Client: My target is an alpha-L-rhamnosidase C-terminal domain-containing protein from Streptomyces, possibly just one domain: MVRRSRPAAVRWFHSGLVGIRQAPGKAGYRELVIDPRPVGGLTRAEGSYHTPYGLVSARWVREKGRFRLDVGLPPNTTAQVRVPTAGRKAQVTGDGAVFQGIRGARATYGVASGRHGFVGYDGEGR

My starting design is a 75-residue minibinder: QNKNNPMRLIIYYEDPNLYMRVDIRVFSDDPDDFEIIYYEVLKGNDSDYSEEEYYEIAKEIVRELLKEVKEEEEQ

Predicted complex (target, then binder):
Amino acid sequence: MVRRSRPAAVRWFHSGLVGIRQAPGKAGYRELVIDPRPVGGLTRAEGSYHTPYGLVSARWVREKGRFRLDVGLPPNTTAQVRVPTAGRKAQVTGDGAVFQGIRGARATYGVASGRHGFVGYDGEGR
Amino acid sequence: QNKNNPMRLIIYYEDPNLYMRVDIRVFSDDPDDFEIIYYEVLKGNDSDYSEEEYYEIAKEIVRELLKEVKEEEEQ
């Protein structure tokens, strides 16, 4: 697979491959975005970040065109979770995730504190 | 940048010749600004590599993956 460079358009402070970051224009890590980047060669990644509200965590596993994502949010936080789905809705495991729309290859869900699970799709058989 | 509160990551990298778990701290969005805490070769096809050689392989894998993430975020 040949990788190609892409132009800069987005702020660089995406905390690694699980994509935990503050929502744009916010501070204190109360409102978050989780935007995982399942780049080639990786079958699984896990990450965490300490916030003033507690530990934010995300982990994903990639299997045969499916992408399983689990996130954990501390009390008093919210997040937008951007699930790689190749333009479809994700499967949501459990209650509390609110569908917010599809943009490109990602479906976005709003979540509050607690644990939330998703199954997405990566569009290719990797 | 938040040098005092790094992102902690655990990755599992696999290709036909290598399966490796790497625990890292990432200090910024610079693909070179990370530290390996621990690595473990779970499956390897070549026993001639030393510990130092596997460590350098792990660093290169992490660097390239962080670089790829940065390039995807720039689109």

How does it sit?

Consultant: Every structure and binding outcome here is a computed prediction rather than a measurement. The binder's first strand pairs with a target strand through backbone hydrogen bonds, from target Ser48 back to loop residue Gly41. The binder's helix lies against target loops around Leu17 and Val39. This design is the current lead until a mutant beats it.

Client: Binder loop residue Asp29 rests on target Trp12 and Phe13, while Glu74 in the helix has no steady contact. How does Asp29 to Ala with Glu74 to Asp stack up against the current lead?

Consultant: Roughly level in predicted binding. Ala29 only grazes those rings, and Asp74 brushes target Ala8, so the original loop contact seems dispensable.

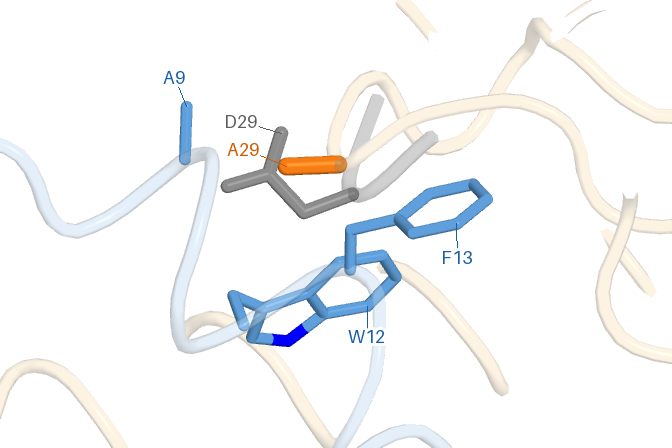
Asp29 to Ala, with the old side chain gray, the new one orange, and target Ala9, Trp12 and Phe13 blue. Throughout, dashed lines are the polar contacts of just the one model drawn; the description keeps to bonds found in a majority of the models.

Client: Leu9, in the binder's first strand, sits against target Val18. Tighter or looser binding after Leu9 to Arg, with the unengaged Glu74 to Phe?

Consultant: Far looser, as predicted. No reliable bound arrangement emerges. Burying a charge beside a hydrophobic valine is a plausible cause, though the mutations aren't separated.

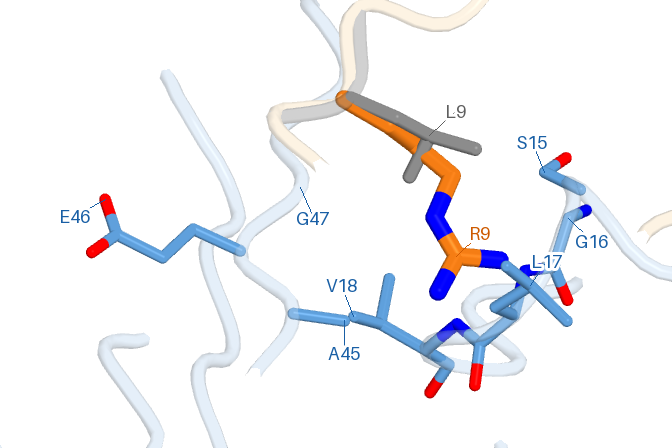
Leu9 to Arg, laid onto the earlier pose, near target Leu17, Val18 and Ala45.

Client: Binder Ile10 pairs backbones with target Glu46. Glu68, on the helix, touches target Val39 and hydrogen-bonds to the Gly40 backbone. Is binding worse or better with Ile10 to Arg and Glu68 to Asn?

Consultant: Neither; the prediction hardly moves. The binder shifts, Arg10 keeps the pairing and leans on the oppositely charged Glu46, and Asn68 disengages. A gain may offset a loss.

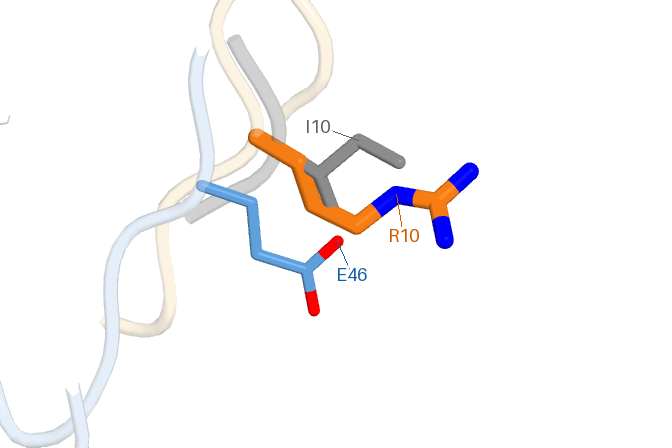
Ile10 to Arg beside target Glu46.

Client: On the binder's helix, Glu68 meets target Val39 and Gly40, and Glu73 meets target His14. True or false: Glu68 to Arg with Glu73 to Ser would boost affinity.

Consultant: False; predicted affinity stays level. The binder repositions, with Arg68 against target His14 and Ser15, and Ser73 grazing target Arg21. Contacts elsewhere come and go, apparently an even trade.

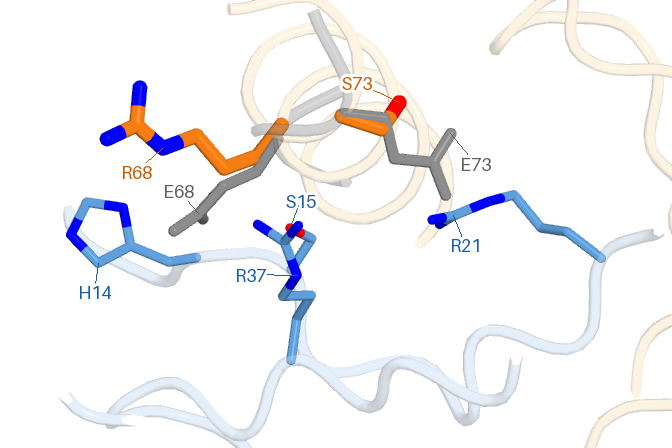
Glu68 to Arg and Glu73 to Ser near target His14, Ser15 and Arg21, with the old binder laid onto the new pose.

Client: Binder strand residues Ile10 and Glu14 pair with target Glu46 and Gly41. Rate Ile10 to Phe with Glu14 to Lys.

Consultant: Most likely neutral for predicted binding. Phe10 adds packing against target Glu46, Lys14 against Thr43, and binder Ile11 against target Ala45. Both backbone bonds survive, and may matter more than these side chains.

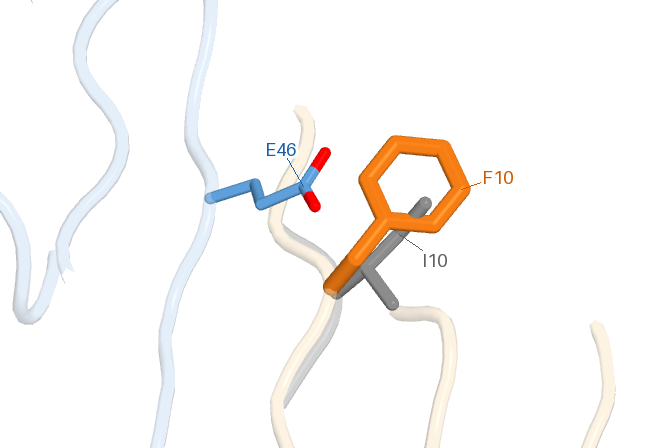
Ile10 to Phe beside target Glu46.

Client: With binder Ile10 paired to target Glu46 and binder Glu73 on target His14, how does Ile10 to Thr plus Glu73 to Leu compare?

Consultant: About even in modelled binding. Thr10 keeps the pairing through a shift in pose, and Leu73 finds target Trp12, seemingly exchanging one modest contact for another.

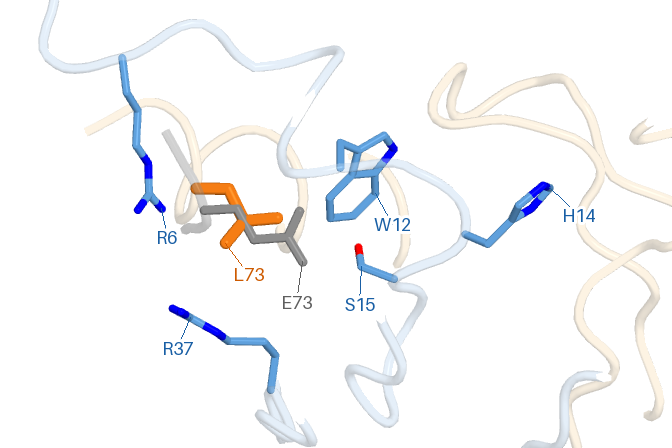
Glu73 to Leu near target Trp12, His14 and Arg37.

Client: Binder Leu9 and Glu73 touch target Val18 and His14, respectively. Tighter or looser after Leu9 to Met and Glu73 to Phe?

Consultant: Neither, really, by prediction. The pose moves, Met9 settles on target Leu17, and Phe73 skims target Arg21. Methionine probably serves because it keeps position 9 hydrophobic.

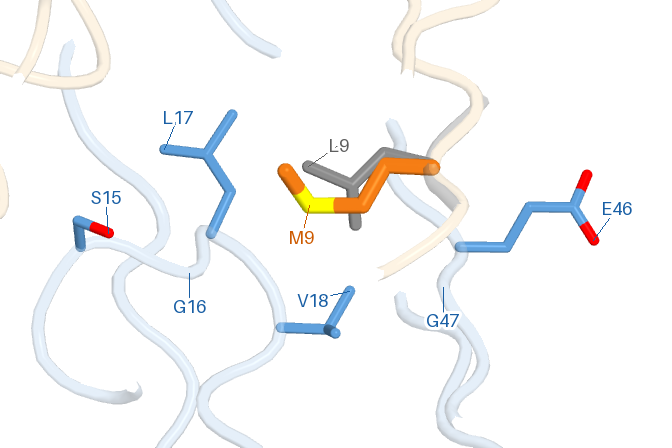
Leu9 to Met near target Leu17 and Val18.

Client: Binder Glu14 bonds to target Gly41, while Gly44, in the binder's third strand, has no steady contact. Worse or better with Glu14 to Pro and Gly44 to Thr?

Consultant: Predicted binding is essentially unchanged. Pro14, lacking an amide hydrogen, loses the bond, and Thr44 stays unengaged. The binder shifts, and its Tyr12 loses a backbone bond to target Arg44. This end of the pairing seems to tolerate some fraying.

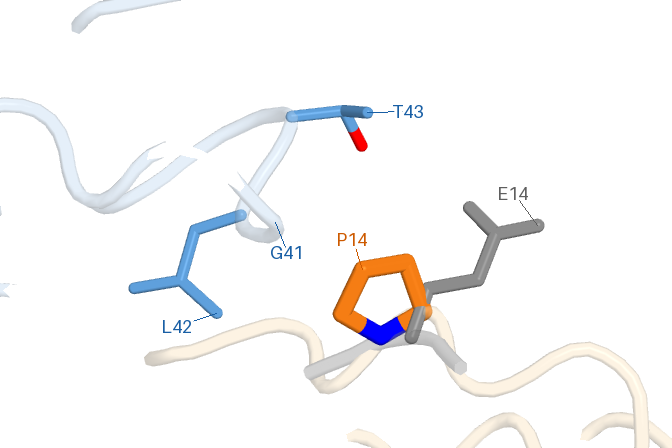
Glu14 to Pro near target Gly41, Leu42 and Thr43, with the old binder laid onto the new pose.

Client: Binder Asp29 touches target Trp12 and Phe13, and helix residue Val69 touches target Leu17, Arg37 and Val39. True or false: Asp29 to Pro with Val69 to Ala would raise affinity.

Consultant: True, predicted affinity goes up, making this the current lead. Pro29 only brushes the rings, Ala69 nestles against target Gly16 and Arg37, and binder Glu73 gains a salt bridge to target Arg21. Alanine may let the helix sit closer, or proline may stiffen the loop.

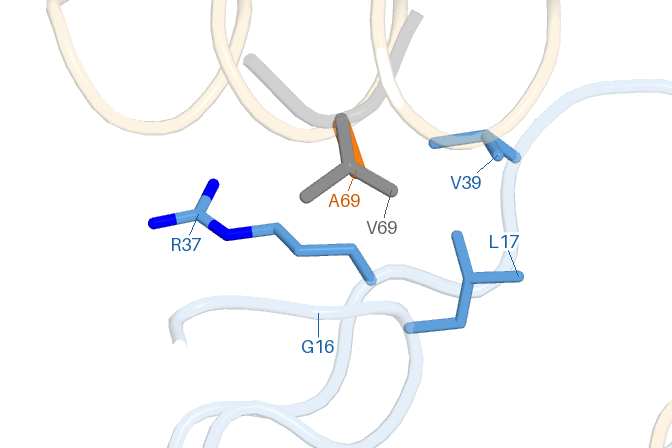
Val69 to Ala among target Gly16, Leu17, Arg37 and Val39.

Client: Binder strand residue Met7 now touches target His14, Ile20 and Tyr49, and Leu65 on the helix touches target Val39 and Leu42. Rate Met7 to Glu with Leu65 to Ser.

Consultant: Strongly beneficial in the predictions, and it becomes the current lead. Glu7 lies against target His14 and hydrogen-bonds to the side chain and backbone of target Ser15. Binder Ser65 and Ala69 meet target Leu17, and binder Val26 reaches target Phe13. Polar bonding and a less bulky helix face could both contribute.

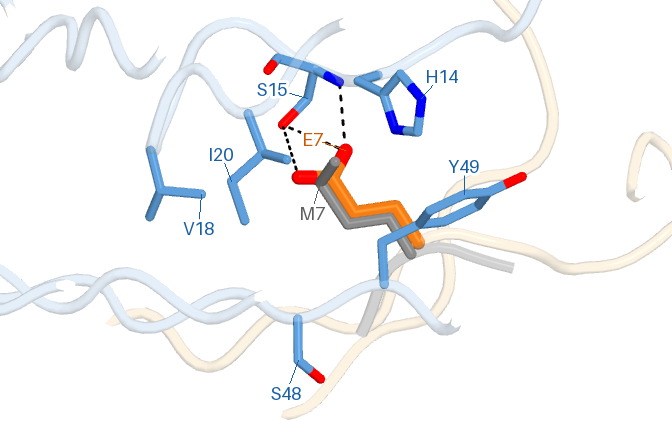
Met7 to Glu near target His14, Ser15, Ile20 and Tyr49.

Client: Binder loop residue Asn2 touches target Trp12, and strand residue Tyr13 covers target Gly41 and Leu42. How does Asn2 to Tyr with Tyr13 to Met stack up?

Consultant: Far behind the current lead in predicted binding. Tyr2 loses contact, while Met13 keeps the same neighbours. Either the lost loop contact or the missing ring at position 13 could be responsible.

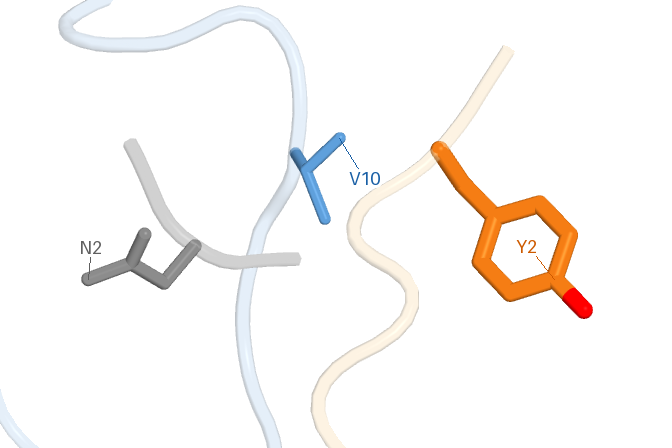
Asn2 to Tyr near target Val10, with the old binder laid onto the new pose.

Client: Binder Tyr12 pairs with target Thr43 and Arg44 and lies along that arginine. Val26, in the binder's second strand, touches target Phe13. Tighter or looser after Tyr12 to Val and Val26 to Met?

Consultant: Much looser, as modelled. Val12 keeps the same partners, and Met26 meets target Ser15 instead. Valine may cover the arginine less well than a ring does, or methionine may crowd the target loop.

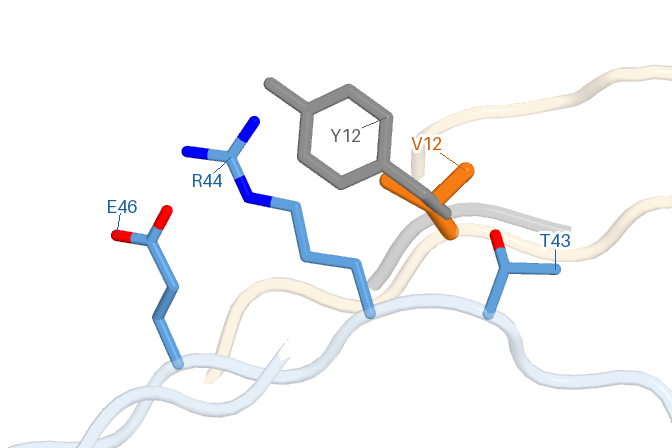
Tyr12 to Val near target Thr43, Arg44 and Glu46.

Client: Binder Glu7 hydrogen-bonds to target Ser15, and binder Glu73 has its salt bridge to target Arg21. Worse or better with Glu7 to Ile and Glu73 to Ala?

Consultant: Neither, by prediction. Ile7 rests on target Ser15 and Tyr49, and Ala73 grazes target Arg37. Those polar bonds appear replaceable, though the mutations could offset each other.

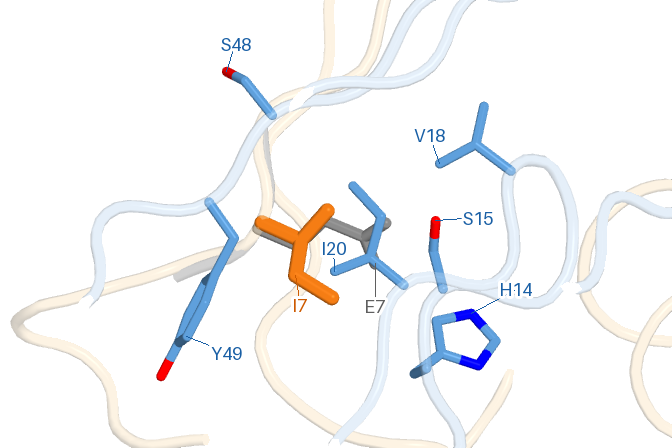
Glu7 to Ile near target His14, Ser15 and Tyr49.

Client: Binder strand residue Ile11 sits on target Leu42, and binder Ser65 on target Leu17. True or false: Ile11 to Thr with Ser65 to Ala would boost affinity.

Consultant: False; predicted affinity drops sharply, with no dependable pose. I suspect threonine's hydroxyl suits this hydrophobic patch poorly, but losing the serine could also matter.

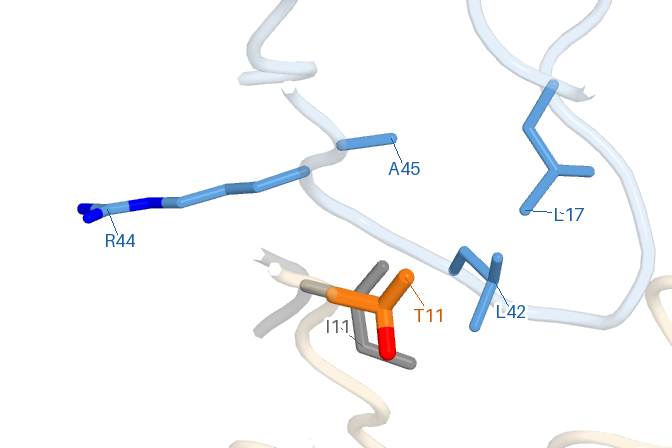
Ile11 to Thr near target Leu17, Leu42 and Ala45.

Client: Gln1, at the binder's tip, has no steady contact, and Glu72 on its helix just brushes target Arg37 and Val39. Rate Gln1 to Asn with Glu72 to Leu.

Consultant: Neutral, most likely, for computed binding. Asn1 skims target Val10 and Leu72 leans on target Arg37, contacts perhaps too peripheral to count.

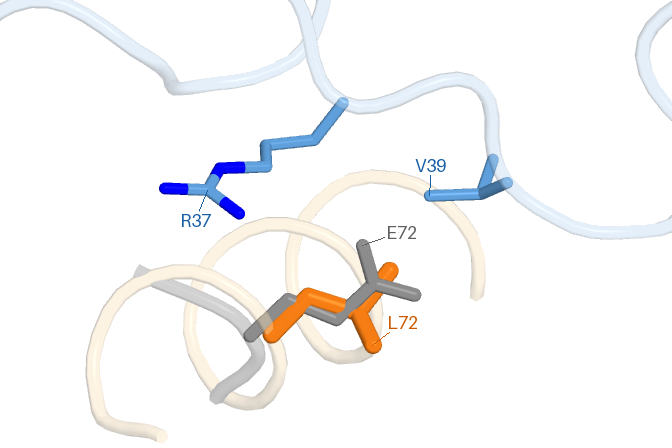
Glu72 to Leu near target Arg37 and Val39.

Client: Binder Ile10 still pairs with target Glu46, and binder Glu73 bridges to target Arg21. How does Ile10 to Thr with Glu73 to Ala compare?

Consultant: Ahead in predicted binding, so it becomes the current lead. Thr10 keeps the pairing, while Ala73 gives up the bridge and scarcely reaches target Arg37. Threonine suits exposed strands, but the contacts don't explain the gain, and each mutation also appears in an earlier, neutral pair.

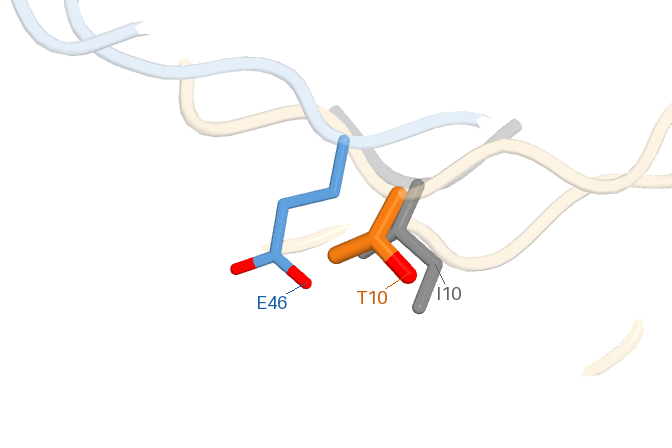
Ile10 to Thr beside target Glu46.

Client: Binder loop residue Asp48 has no steady contact, and binder Glu72 grazes target Arg37 and Val39. Tighter or looser after Asp48 to Gly and Glu72 to Leu?

Consultant: Looser, the prediction says. Gly48 remains unengaged, and Leu72 again meets target Arg37. Since that leucine is tolerated in another mutant, suspicion falls on glycine making the binder's loop too flexible.

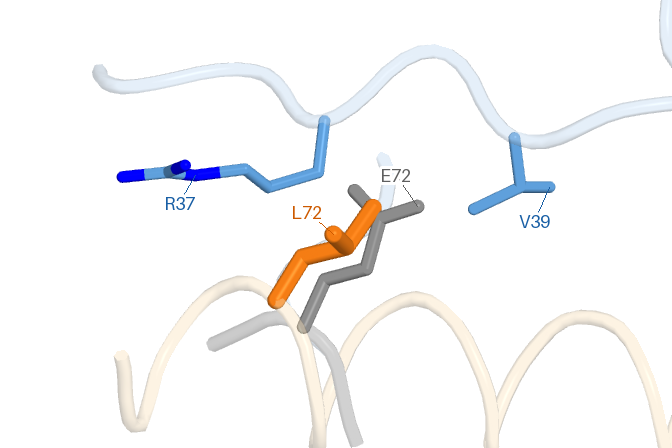
Glu72 to Leu beside target Arg37 and Val39.

Client: Binder Glu7 engages target His14 and Ser15, and binder Glu14 pairs with target Gly41. Worse or better with Glu7 to Gly and Glu14 to Asp?

Consultant: Far worse in predicted binding. Asp14 keeps its bond and adds contact with target Thr43, but Gly7 hardly reaches anything, and binder Leu9 loses target Val18. Glycine probably leaves a gap and loosens the strand.

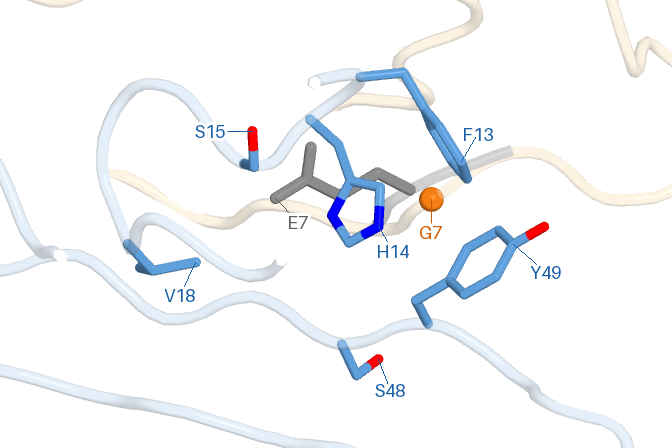
Glu7 to Gly near target His14, Ser15, Val18 and Tyr49.

Client: Binder Ile11 touches target Leu42, and binder Glu68 touches target Val39. True or false: Ile11 to Leu with Glu68 to Lys would raise affinity.

Consultant: False; expected affinity stays level. Leu11 contacts target Leu17, Leu42 and Ala45, and Lys68 still touches Val39. Leucine apparently preserves the hydrophobic fit.

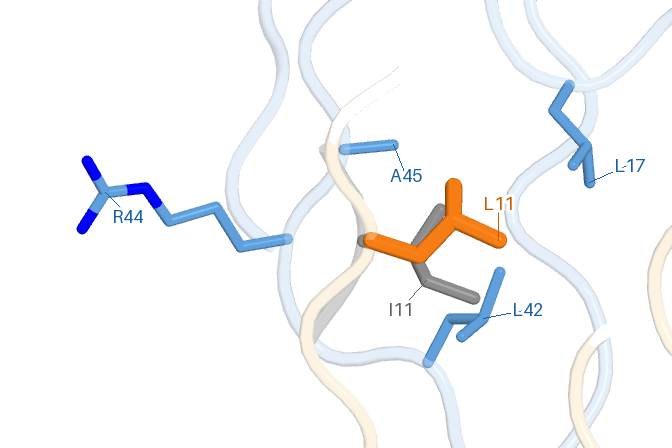
Ile11 to Leu among target Leu17, Leu42 and Ala45.

Client: Which design is best overall?

Consultant: The current lead, predicted to bind far better than the start, with a confidently modelled interface. It carries Met7 to Glu, Ile10 to Thr, Asp29 to Pro, Leu65 to Ser, Val69 to Ala and Glu73 to Ala: QNKNNPERLTIYYEDPNLYMRVDIRVFSPDPDDFEIIYYEVLKGNDSDYSEEEYYEIAKEIVRESLKEAKEEAEQ

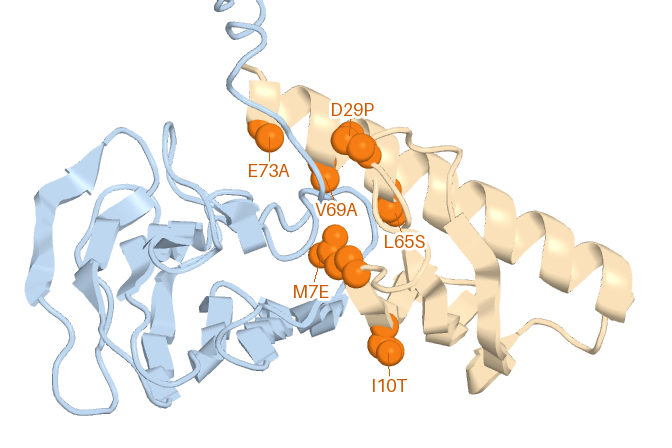
The final complex, with the target pale blue, the binder pale orange, and side chains that differ from the start as orange spheres.

Client: What does this target want from a binder?

Consultant: The predictions favor a strand whose positions 8, 10, 12 and 14 pair with the target backbone between Ser48 and Gly41. They favor hydrophobic side chains at binder positions 9 and 11, facing target Val18 and Leu42, and a substantial one at 7, such as glutamate or isoleucine, against target Ser15. Binder Tyr12 and Tyr13 look worth keeping. On the helix, the favored design has small residues at 65 and 69 over target Leu17, while binder positions 10, 14, 68 and 73 accept varied chemistry.

The predictions argue against charge at binder position 9, a polar residue at 11, and glycine at 7 or 48. Because the mutations come in pairs, each single-position preference remains an inference.